Minibinder changes against an Exiguobacterium 8-oxo-dGTP diphosphatase

Target, 8-oxo-dGTP diphosphatase from Exiguobacterium: MNREVWDLLDENRQPLGRTHFRGDELEPHTFHTVIEVFTFDPDGRLLLSKRHPDKTYPLLWEGTGGSILAGETSRQGAVRELKEELGLYVLPEQLRFVTTIKRGTYFLDMYCLVCEKPIDFERLSLQADEVVDVTLQEWETVLECVELVPSVRERLIQYGHLIRP

Starting binder: DPLAGFPIDPPAGETPEETVERLREALRPLPPNIASAAVMALSADERYAHLRPILERVLLALADEHPPH

Here is the predicted structure of the unmutated complex.
Amino acid sequence: MNREVWDLLDENRQPLGRTHFRGDELEPHTFHTVIEVFTFDPDGRLLLSKRHPDKTYPLLWEGTGGSILAGETSRQGAVRELKEELGLYVLPEQLRFVTTIKRGTYFLDMYCLVCEKPIDFERLSLQADEVVDVTLQEWETVLECVELVPSVRERLIQYGHLIRP
Amino acid sequence: DPLAGFPIDPPAGETPEETVERLREALRPLPPNIASAAVMALSADERYAHLRPILERVLLALADEHPPH
Repeated sequence: MNREVWDLLDENRQPLGRTHFRGDELEPHTFHTVIEVFTFDPDGRLLLSKRHPDKTYPLLWEGTGGSILAGETSRQGAVRELKEELGLYVLPEQLRFVTTIKRGTYFLDMYCLVCEKPIDFERLSLQADEVVDVTLQEWETVLECVELVPSVRERLIQYGHLIRP
Repeated sequence: DPLAGFPIDPPAGETPEETVERLREALRPLPPNIASAAVMALSADERYAHLRPILERVLLALADEHPPH
């Protein structure tokens, strides 16, 4: 079984020089990096993914994200997750860094992606054990129209002015 | 039911902060996907409608400790 491996960081985001296997108990006071990408179509609609029923927060809507792997930069991990979860291929420079948020066990790096072409759902390749559906939502109504992962909803409210293209 | 037999409703005198912590501790032995699904099921249960703000705080605290991705 191939488990994800993460580079560990201290509370000041400095490398600890050691790694962690996903699923093992995290050593106290250690951190890793997680990314989140909010993807917009050319008309400013937000692309959201519905979580697989076997994941945490099952069947709730979110952006694209995941832990970066050992040896990856944050931006490399964001590009990889877009490809893996959605089959969406982008260059690293297409991602706009929004901000970093420190959480109890990770640093969350937020990115925005604005697609130059309409998003064709038939051309996406959804990762079957991660994503069961996709939707495009108008920014002005997204909080009322879909059931978001609670932490995603909170970030859209708090950082929406920075996330929007 | 991962919380079978566990008292969900707060005992008299428990603050909302203490309720969040008590529920977090009860959930700690569970795999994160089981824990979040259990809290979502409680939030959907009309018997616990009065606790929905607290259950939301529990879901946020779980995401703070365990990234959803």

All structures and binding outcomes here are computed predictions, not measurements.

1. The first mutant has arginine in place of Asn33, a binder helix 2 residue that hydrogen-bonds to the backbone of the target's Asp54 and rests on its Lys55 and Thr56. The change is expected to weaken the complex. Arg33 keeps only the Thr56 contact, and the binder's Ala37 and Met40 leave the target's Pro58, which may explain the loss. The starting binder remains the incumbent.

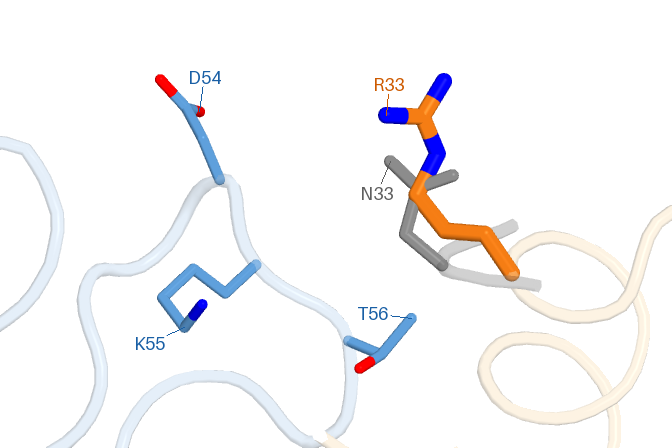
Arginine in place of Asn33 near the target's Asp54, Lys55 and Thr56, with the old side chain gray, the new one orange and target residues blue. The close-ups each come from a single predicted structure, whose polar contacts are dashed; the text follows the consensus of the predictions, so the two can differ.

2. Glutamine goes in place of Ala37, which touches the target's Pro58, and asparagine in place of Leu59, which lies against its Tyr57 and Pro150 in helix 3. The binder is now predicted to bind far less readily. No reliable pose emerges. Both changes put polar groups against nonpolar rings, and either could be responsible.

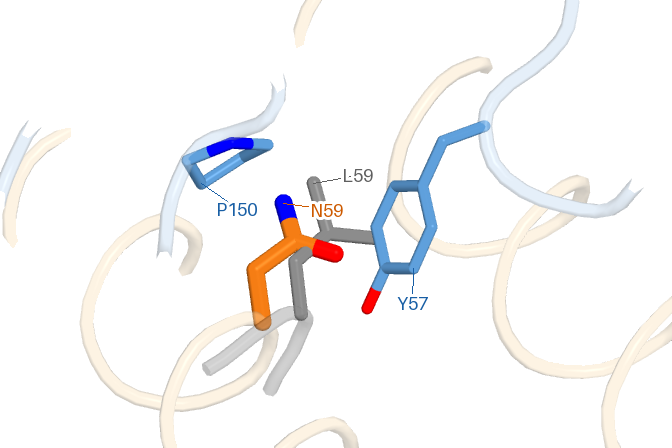
Asparagine in place of Leu59, with the target's Tyr57 and Pro150.

3. This mutant has valine in place of Glu56, which grazes the target's Pro150, and threonine in place of Ala63, whose backbone hydrogen-bonds to the target's Tyr57 and Tyr106. The computed effect on binding is strongly unfavorable. The binder finds no dependable placement. Both new residues are beta-branched and could strain helix 3, but their effects cannot be separated.

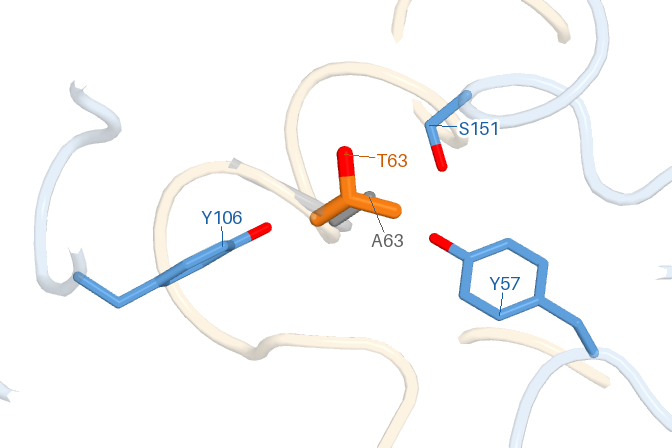
Threonine in place of Ala63, with the target's Tyr57, Tyr106 and Ser151.

4. Arginine in place of Asn33, beside the target's Asp54 to Thr56, is paired with isoleucine in place of Leu60, which contacts the target's Pro150, Ser151 and Glu154. Predicted binding is stronger than the incumbent's, and both changes are carried forward. Arg33 lies along all three loop residues, while Ile60 keeps Pro150 and Glu154. Only isoleucine distinguishes this from mutant 1, so its shape probably supplies the gain, at least alongside Arg33.

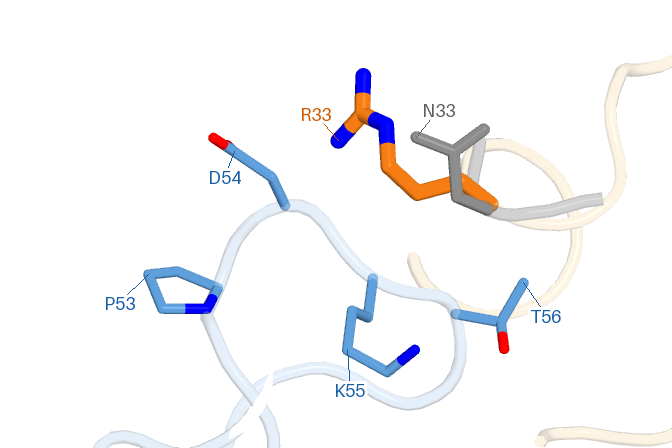
Arginine in place of Asn33, with the target's Pro53, Asp54, Lys55 and Thr56.

5. Glutamate goes in place of Ala63, the backbone partner of the target's Tyr57 and Tyr106, and arginine in place of Pro67, a tail residue resting on the target's Val34 and Tyr106. Carrying both, the binder is predicted to be much weaker. Those contacts persist and Glu63 adds a hydrogen bond to the target's Ser151, but the binder's Ser36 loses its bond to Tyr57. Burying a charge or loosening the tail may be the cost.

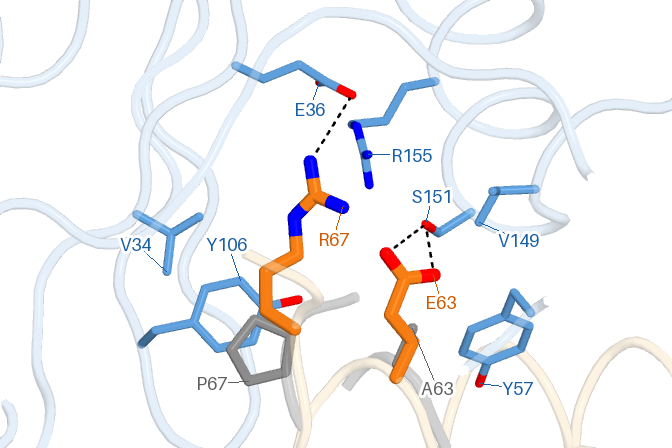
Glutamate in place of Ala63 and arginine in place of Pro67, with target residues including Val34, Tyr57, Tyr106 and Ser151.

6. The change is glutamate in place of Ile60, which sits against the target's Pro150 and Glu154. The predicted verdict is sharply reduced binding. The complex has no trustworthy pose, plausibly because a carboxylate replaces nonpolar contact and faces the like charge of Glu154.

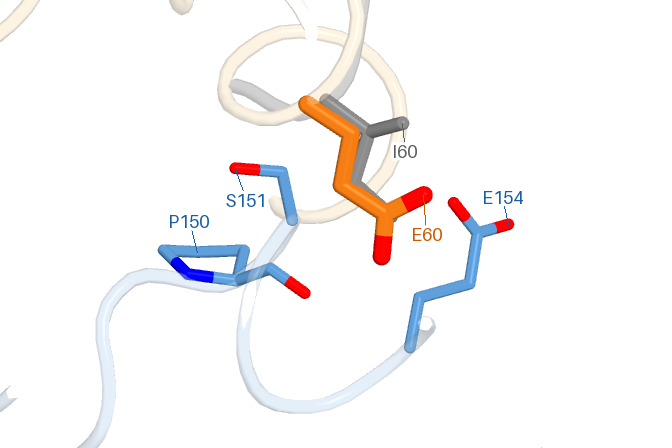
Glutamate in place of Ile60, overlaid on the incumbent's pose, with the target's Pro150, Ser151 and Glu154.

7. This mutant has isoleucine in place of Ala61, a helix 3 residue with no lasting target contact. The change is expected to weaken the complex. Ile61 also stays clear of the target, yet the binder's Arg33 loses two contacts and Ser36 its hydrogen bond, while Asp64 gains a salt bridge to the target's Arg103. The effect is presumably indirect, perhaps through helix packing.

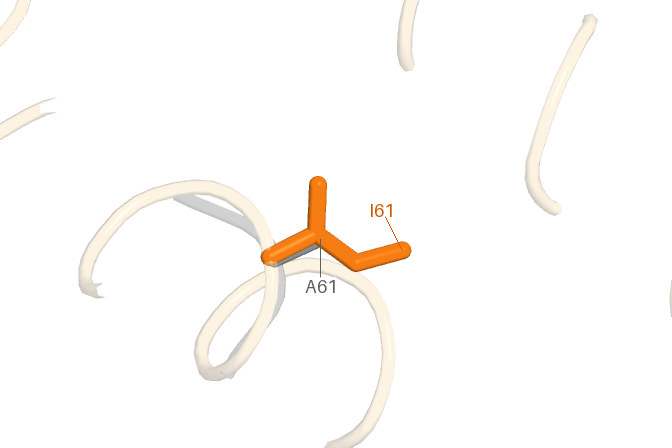
Isoleucine in place of Ala61, with no target residue near enough to draw.

8. Arginine goes in place of Ala63, whose backbone bonds to the target's Tyr57 and Tyr106. The modelled binder now binds far less readily. It has no reliable pose. This change isolates position 63 and suggests there is little room for a large side chain where the backbone approaches so closely.

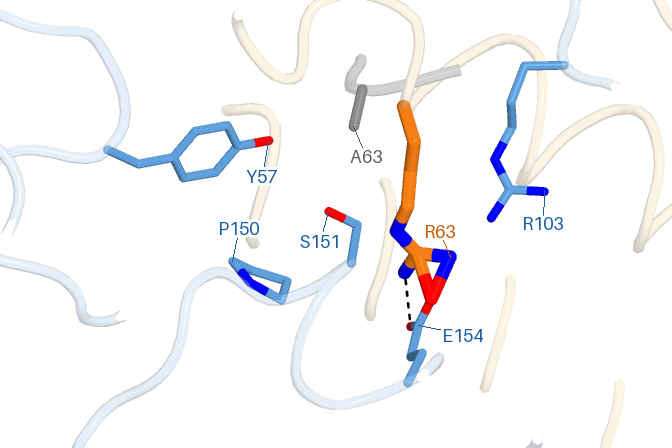
Arginine in place of Ala63, with the target's Tyr57, Arg103, Pro150, Ser151 and Glu154.

9. This mutant combines isoleucine in place of Leu59, which rests on the target's Tyr57 and Pro150, with serine in place of Ala63, bonded to its Tyr57 and Tyr106. The computed effect is strongly unfavorable. Ile59 keeps the packing but loses the backbone bond to Tyr57, which Ser63 now engages through its side chain. The binder's Ser36 also loses its Tyr57 bond, so these modest changes together seem to upset the network around that residue.

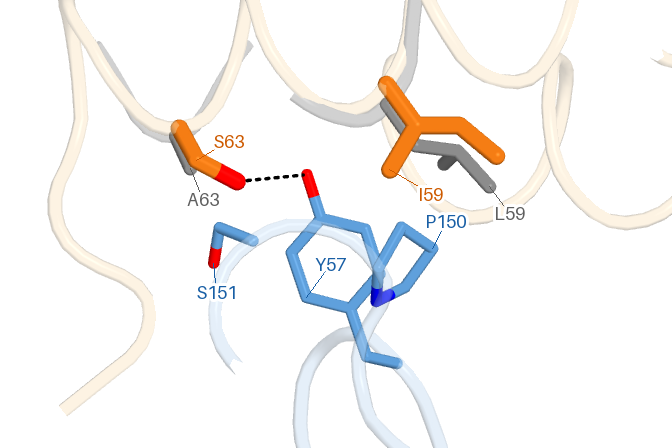
Isoleucine in place of Leu59 and serine in place of Ala63, with the target's Tyr57, Pro150 and Ser151.

10. Leucine goes in place of Glu56, which now lies against the target's Pro150, and tyrosine in place of Ala63, next to the target's two tyrosines. Predicted binding is far weaker than the incumbent's. No dependable pose is found. Crowding at 63 would fit mutant 8, although the loss of Glu56 may contribute.

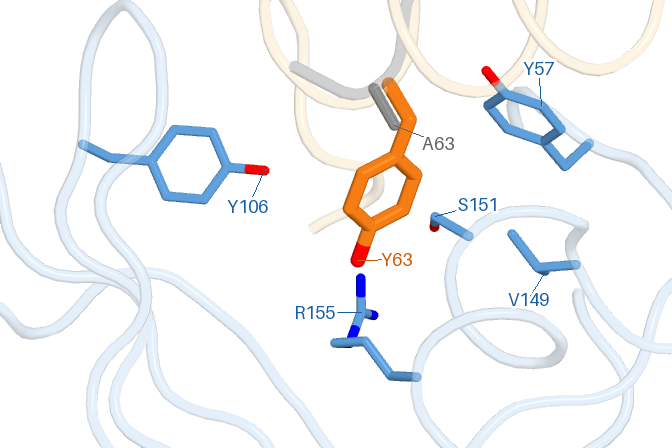
Tyrosine in place of Ala63, with the target's Tyr57, Tyr106, Val149, Ser151 and Arg155.

11. The change is methionine in place of His69, the binder's last residue, which hydrogen-bonds to the target's Arg22 and Glu62 and touches its Gly65 and Gly66. Carrying it, the binder is predicted to be stronger, and it becomes the incumbent. Met69 nestles against the target's Trp6, Arg22 and Ser67, with a backbone bond to Lys55. Nonpolar contact here appears to be worth more than histidine's hydrogen bonds.

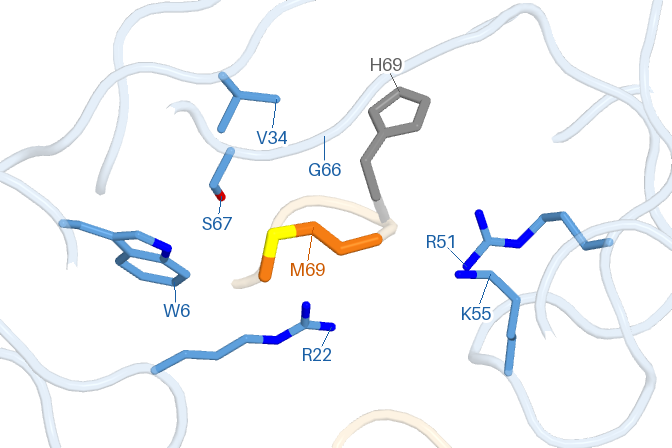
Methionine in place of His69, with target residues including Trp6, Arg22, Lys55 and Ser67.

12. Lysine goes in place of Met69, which contacts the target's Trp6, Arg22, Lys55 and Ser67. The predicted verdict is reduced binding. Lys69 gains backbone bonds and a salt bridge to the target's Glu81, but leaves Trp6 and brings positive charge close to Arg22. The lost packing and the repulsion probably outweigh the new bonds.

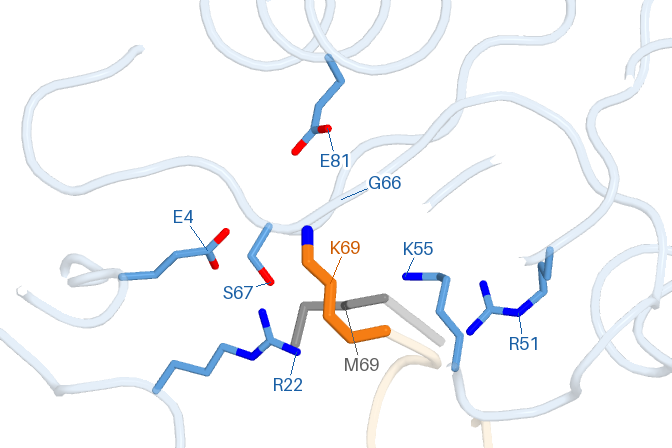
Lysine in place of Met69, with target residues including Arg22, Arg51, Lys55 and Glu81.

13. This mutant has arginine in place of Pro7, a loop residue with no persistent target contact. The change is expected to leave the complex about as strong as before, and the incumbent stays. Arg7 makes no steady contact either, which likely explains the indifference.

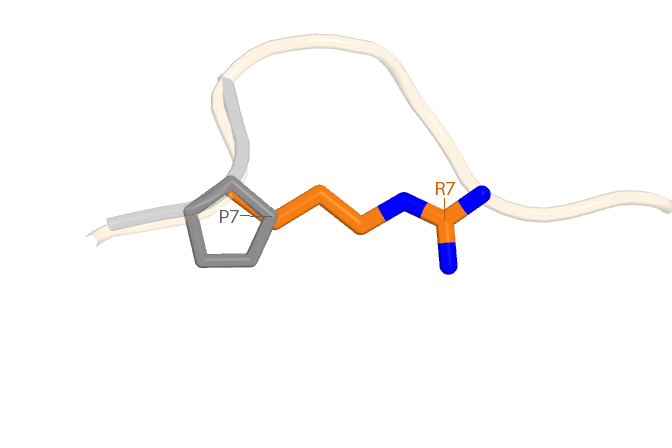
Arginine in place of Pro7, with no target residue close enough to show.

14. Arginine goes in place of Met69, which rests on the target's Trp6, Arg22 and Ser67. The binder is now predicted to bind less readily. Arg69 makes backbone bonds to the target's Arg51, Lys55 and Thr56, but loses Trp6 and Ser67 and sits near Arg22. As with lysine, a cation seems a poor match for this pocket.

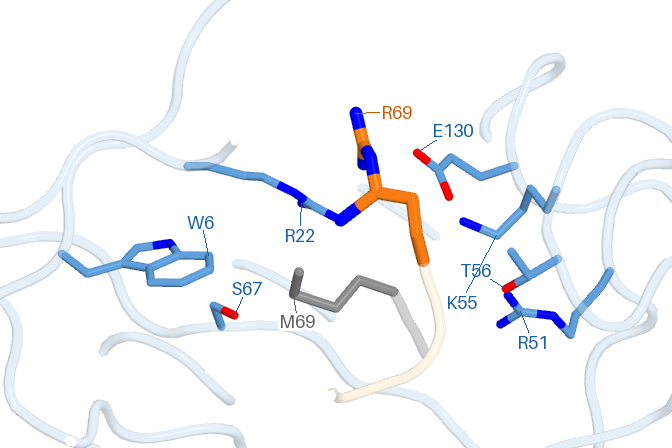
Arginine in place of Met69, with target residues including Trp6, Arg22, Arg51, Lys55 and Thr56.

15. The change is methionine in place of Ile60, the neighbor of the target's Pro150 and Glu154. Its computed effect on binding is strongly unfavorable. Met60 touches the same two residues, so the contacts do not explain the drop. A longer, more flexible chain may simply fit less well.

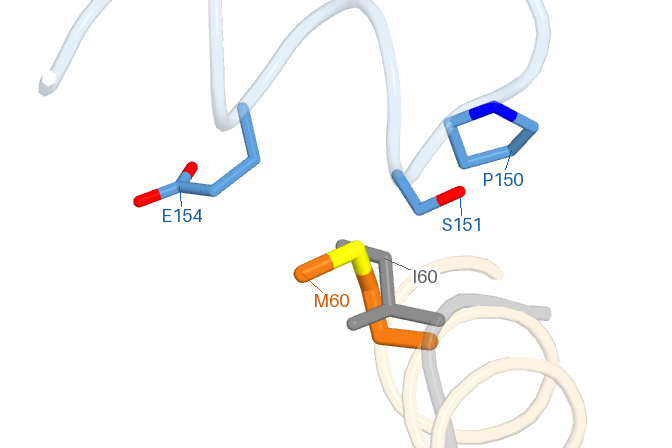
Methionine in place of Ile60, with the target's Pro150, Ser151 and Glu154.

16. This mutant has tyrosine in place of Ser36, a helix 2 residue that touches the target's Tyr57 and hydrogen-bonds to its backbone. Predicted binding is far weaker than the incumbent's. The binder has no convincing placement, probably because a bulky ring cannot fit where the small hydroxyl reaches the target's main chain.

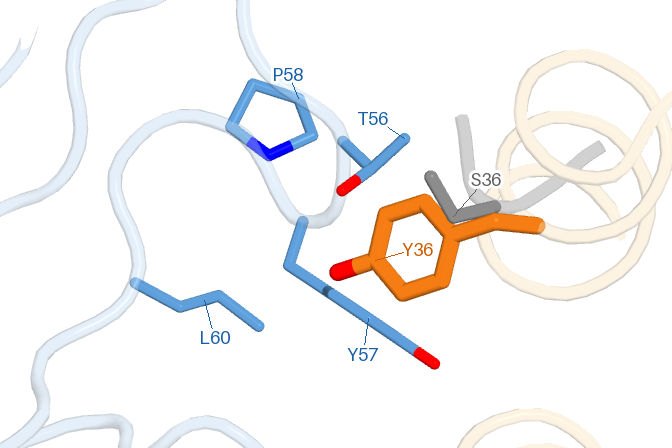
Tyrosine in place of Ser36, with the target's Thr56, Tyr57, Pro58 and Leu60.

17. Leucine goes in place of Met69, which touches the target's Trp6, Arg22 and Ser67 and bonds to Lys55. Carrying it, the binder is predicted to be stronger, and it becomes the incumbent. Leu69 keeps those contacts and adds the target's Val34 and Gly66, while the backbones of Leu69 and the binder's Pro68 both bond to the target's Arg51. The branched side chain seems to fill the pocket more fully.

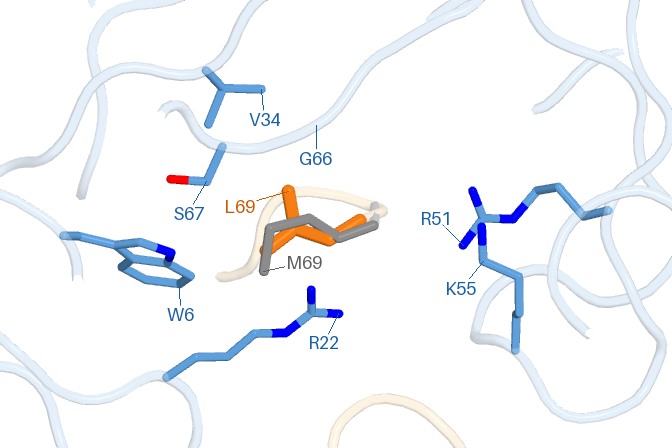
Leucine in place of Met69, with the target's Trp6, Arg22, Val34, Arg51, Lys55, Gly66 and Ser67.

18. Aspartate goes in place of Ser36, bonded to the target's Tyr57 backbone, and serine in place of Asp64, which touches the target's Arg103 and bonds twice to Gly104. The predicted verdict is greatly reduced binding. Asp36 lacks the Tyr57 bond, and the binder's Leu59 and Ala63 lose theirs too. Ser64 retains only the backbone-to-backbone bond with Gly104. Two anchors appear to loosen, and neither change can be singled out.

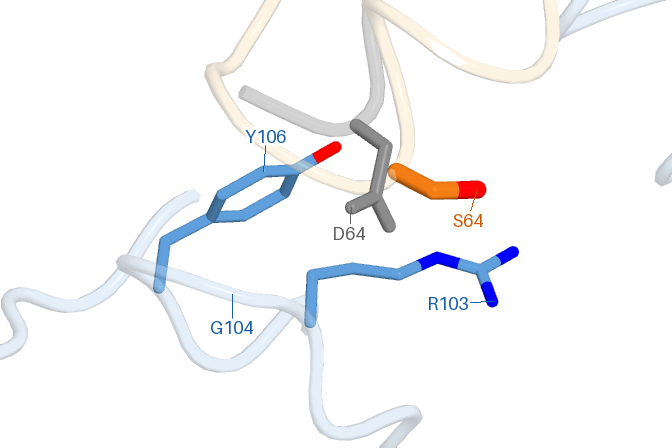
Serine in place of Asp64, with the target's Arg103, Gly104 and Tyr106.

19. The change is asparagine in place of Ile60, which lies against the target's Pro150 and Glu154. It is expected to weaken the complex. Asn60 keeps Pro150 and bonds to the backbone of the target's Ser151, but the binder's Ser36, Leu59 and Ala63 all lose their bonds to Tyr57. Its compact size and new bond may explain why it fares less poorly than glutamate or methionine.

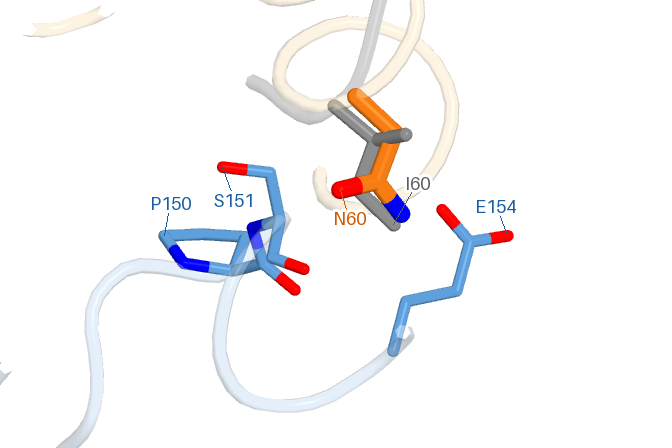
Asparagine in place of Ile60, with the target's Pro150, Ser151 and Glu154.

The best design overall is mutant 17: DPLAGFPIDPPAGETPEETVERLREALRPLPPRIASAAVMALSADERYAHLRPILERVLIALADEHPPL

It carries Arg33, Ile60 and Leu69, and is predicted to bind far better than the starting binder, with a confidently modelled interface.

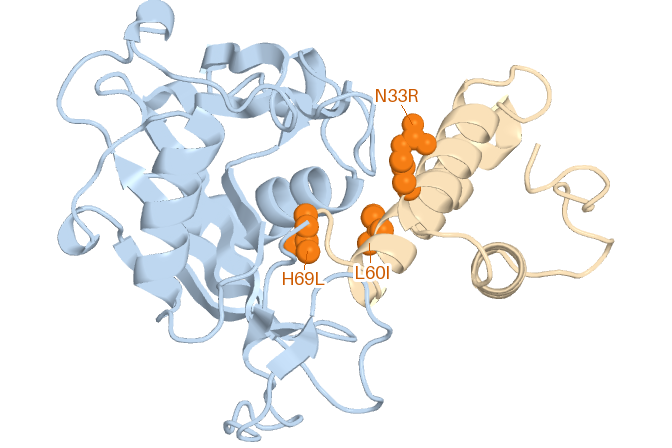
The whole final complex, with the target pale blue, the binder pale orange and side chains that differ from the start as orange spheres.

The predictions favor a binder built around the target's Tyr57, which is held by the binder's Ser36, Met40, Leu59, Ala63 and Pro68. They favor a small hydroxyl at 36 and alanine at 63, although most replacements at these sites come paired with another change. Isoleucine at 60 best suits the target's Pro150 and Glu154, and an uncharged, nonpolar side chain at 69, preferably leucine, suits the pocket by its Trp6, Arg22 and Val34.

The best model also keeps the binder's Glu56 paired with the target's Arg153, Asp64 against its Arg103 and Gly104, and Pro67 on its Val34 and Tyr106. Arg33 is favored only in company with Ile60. The predictions disfavor bulk at 36 or 63, long or polar side chains at 60, positive charge at 69 and isoleucine at 61. Extra hydrogen bonds or salt bridges do not appear to make up for disturbing the network around the target's Tyr57.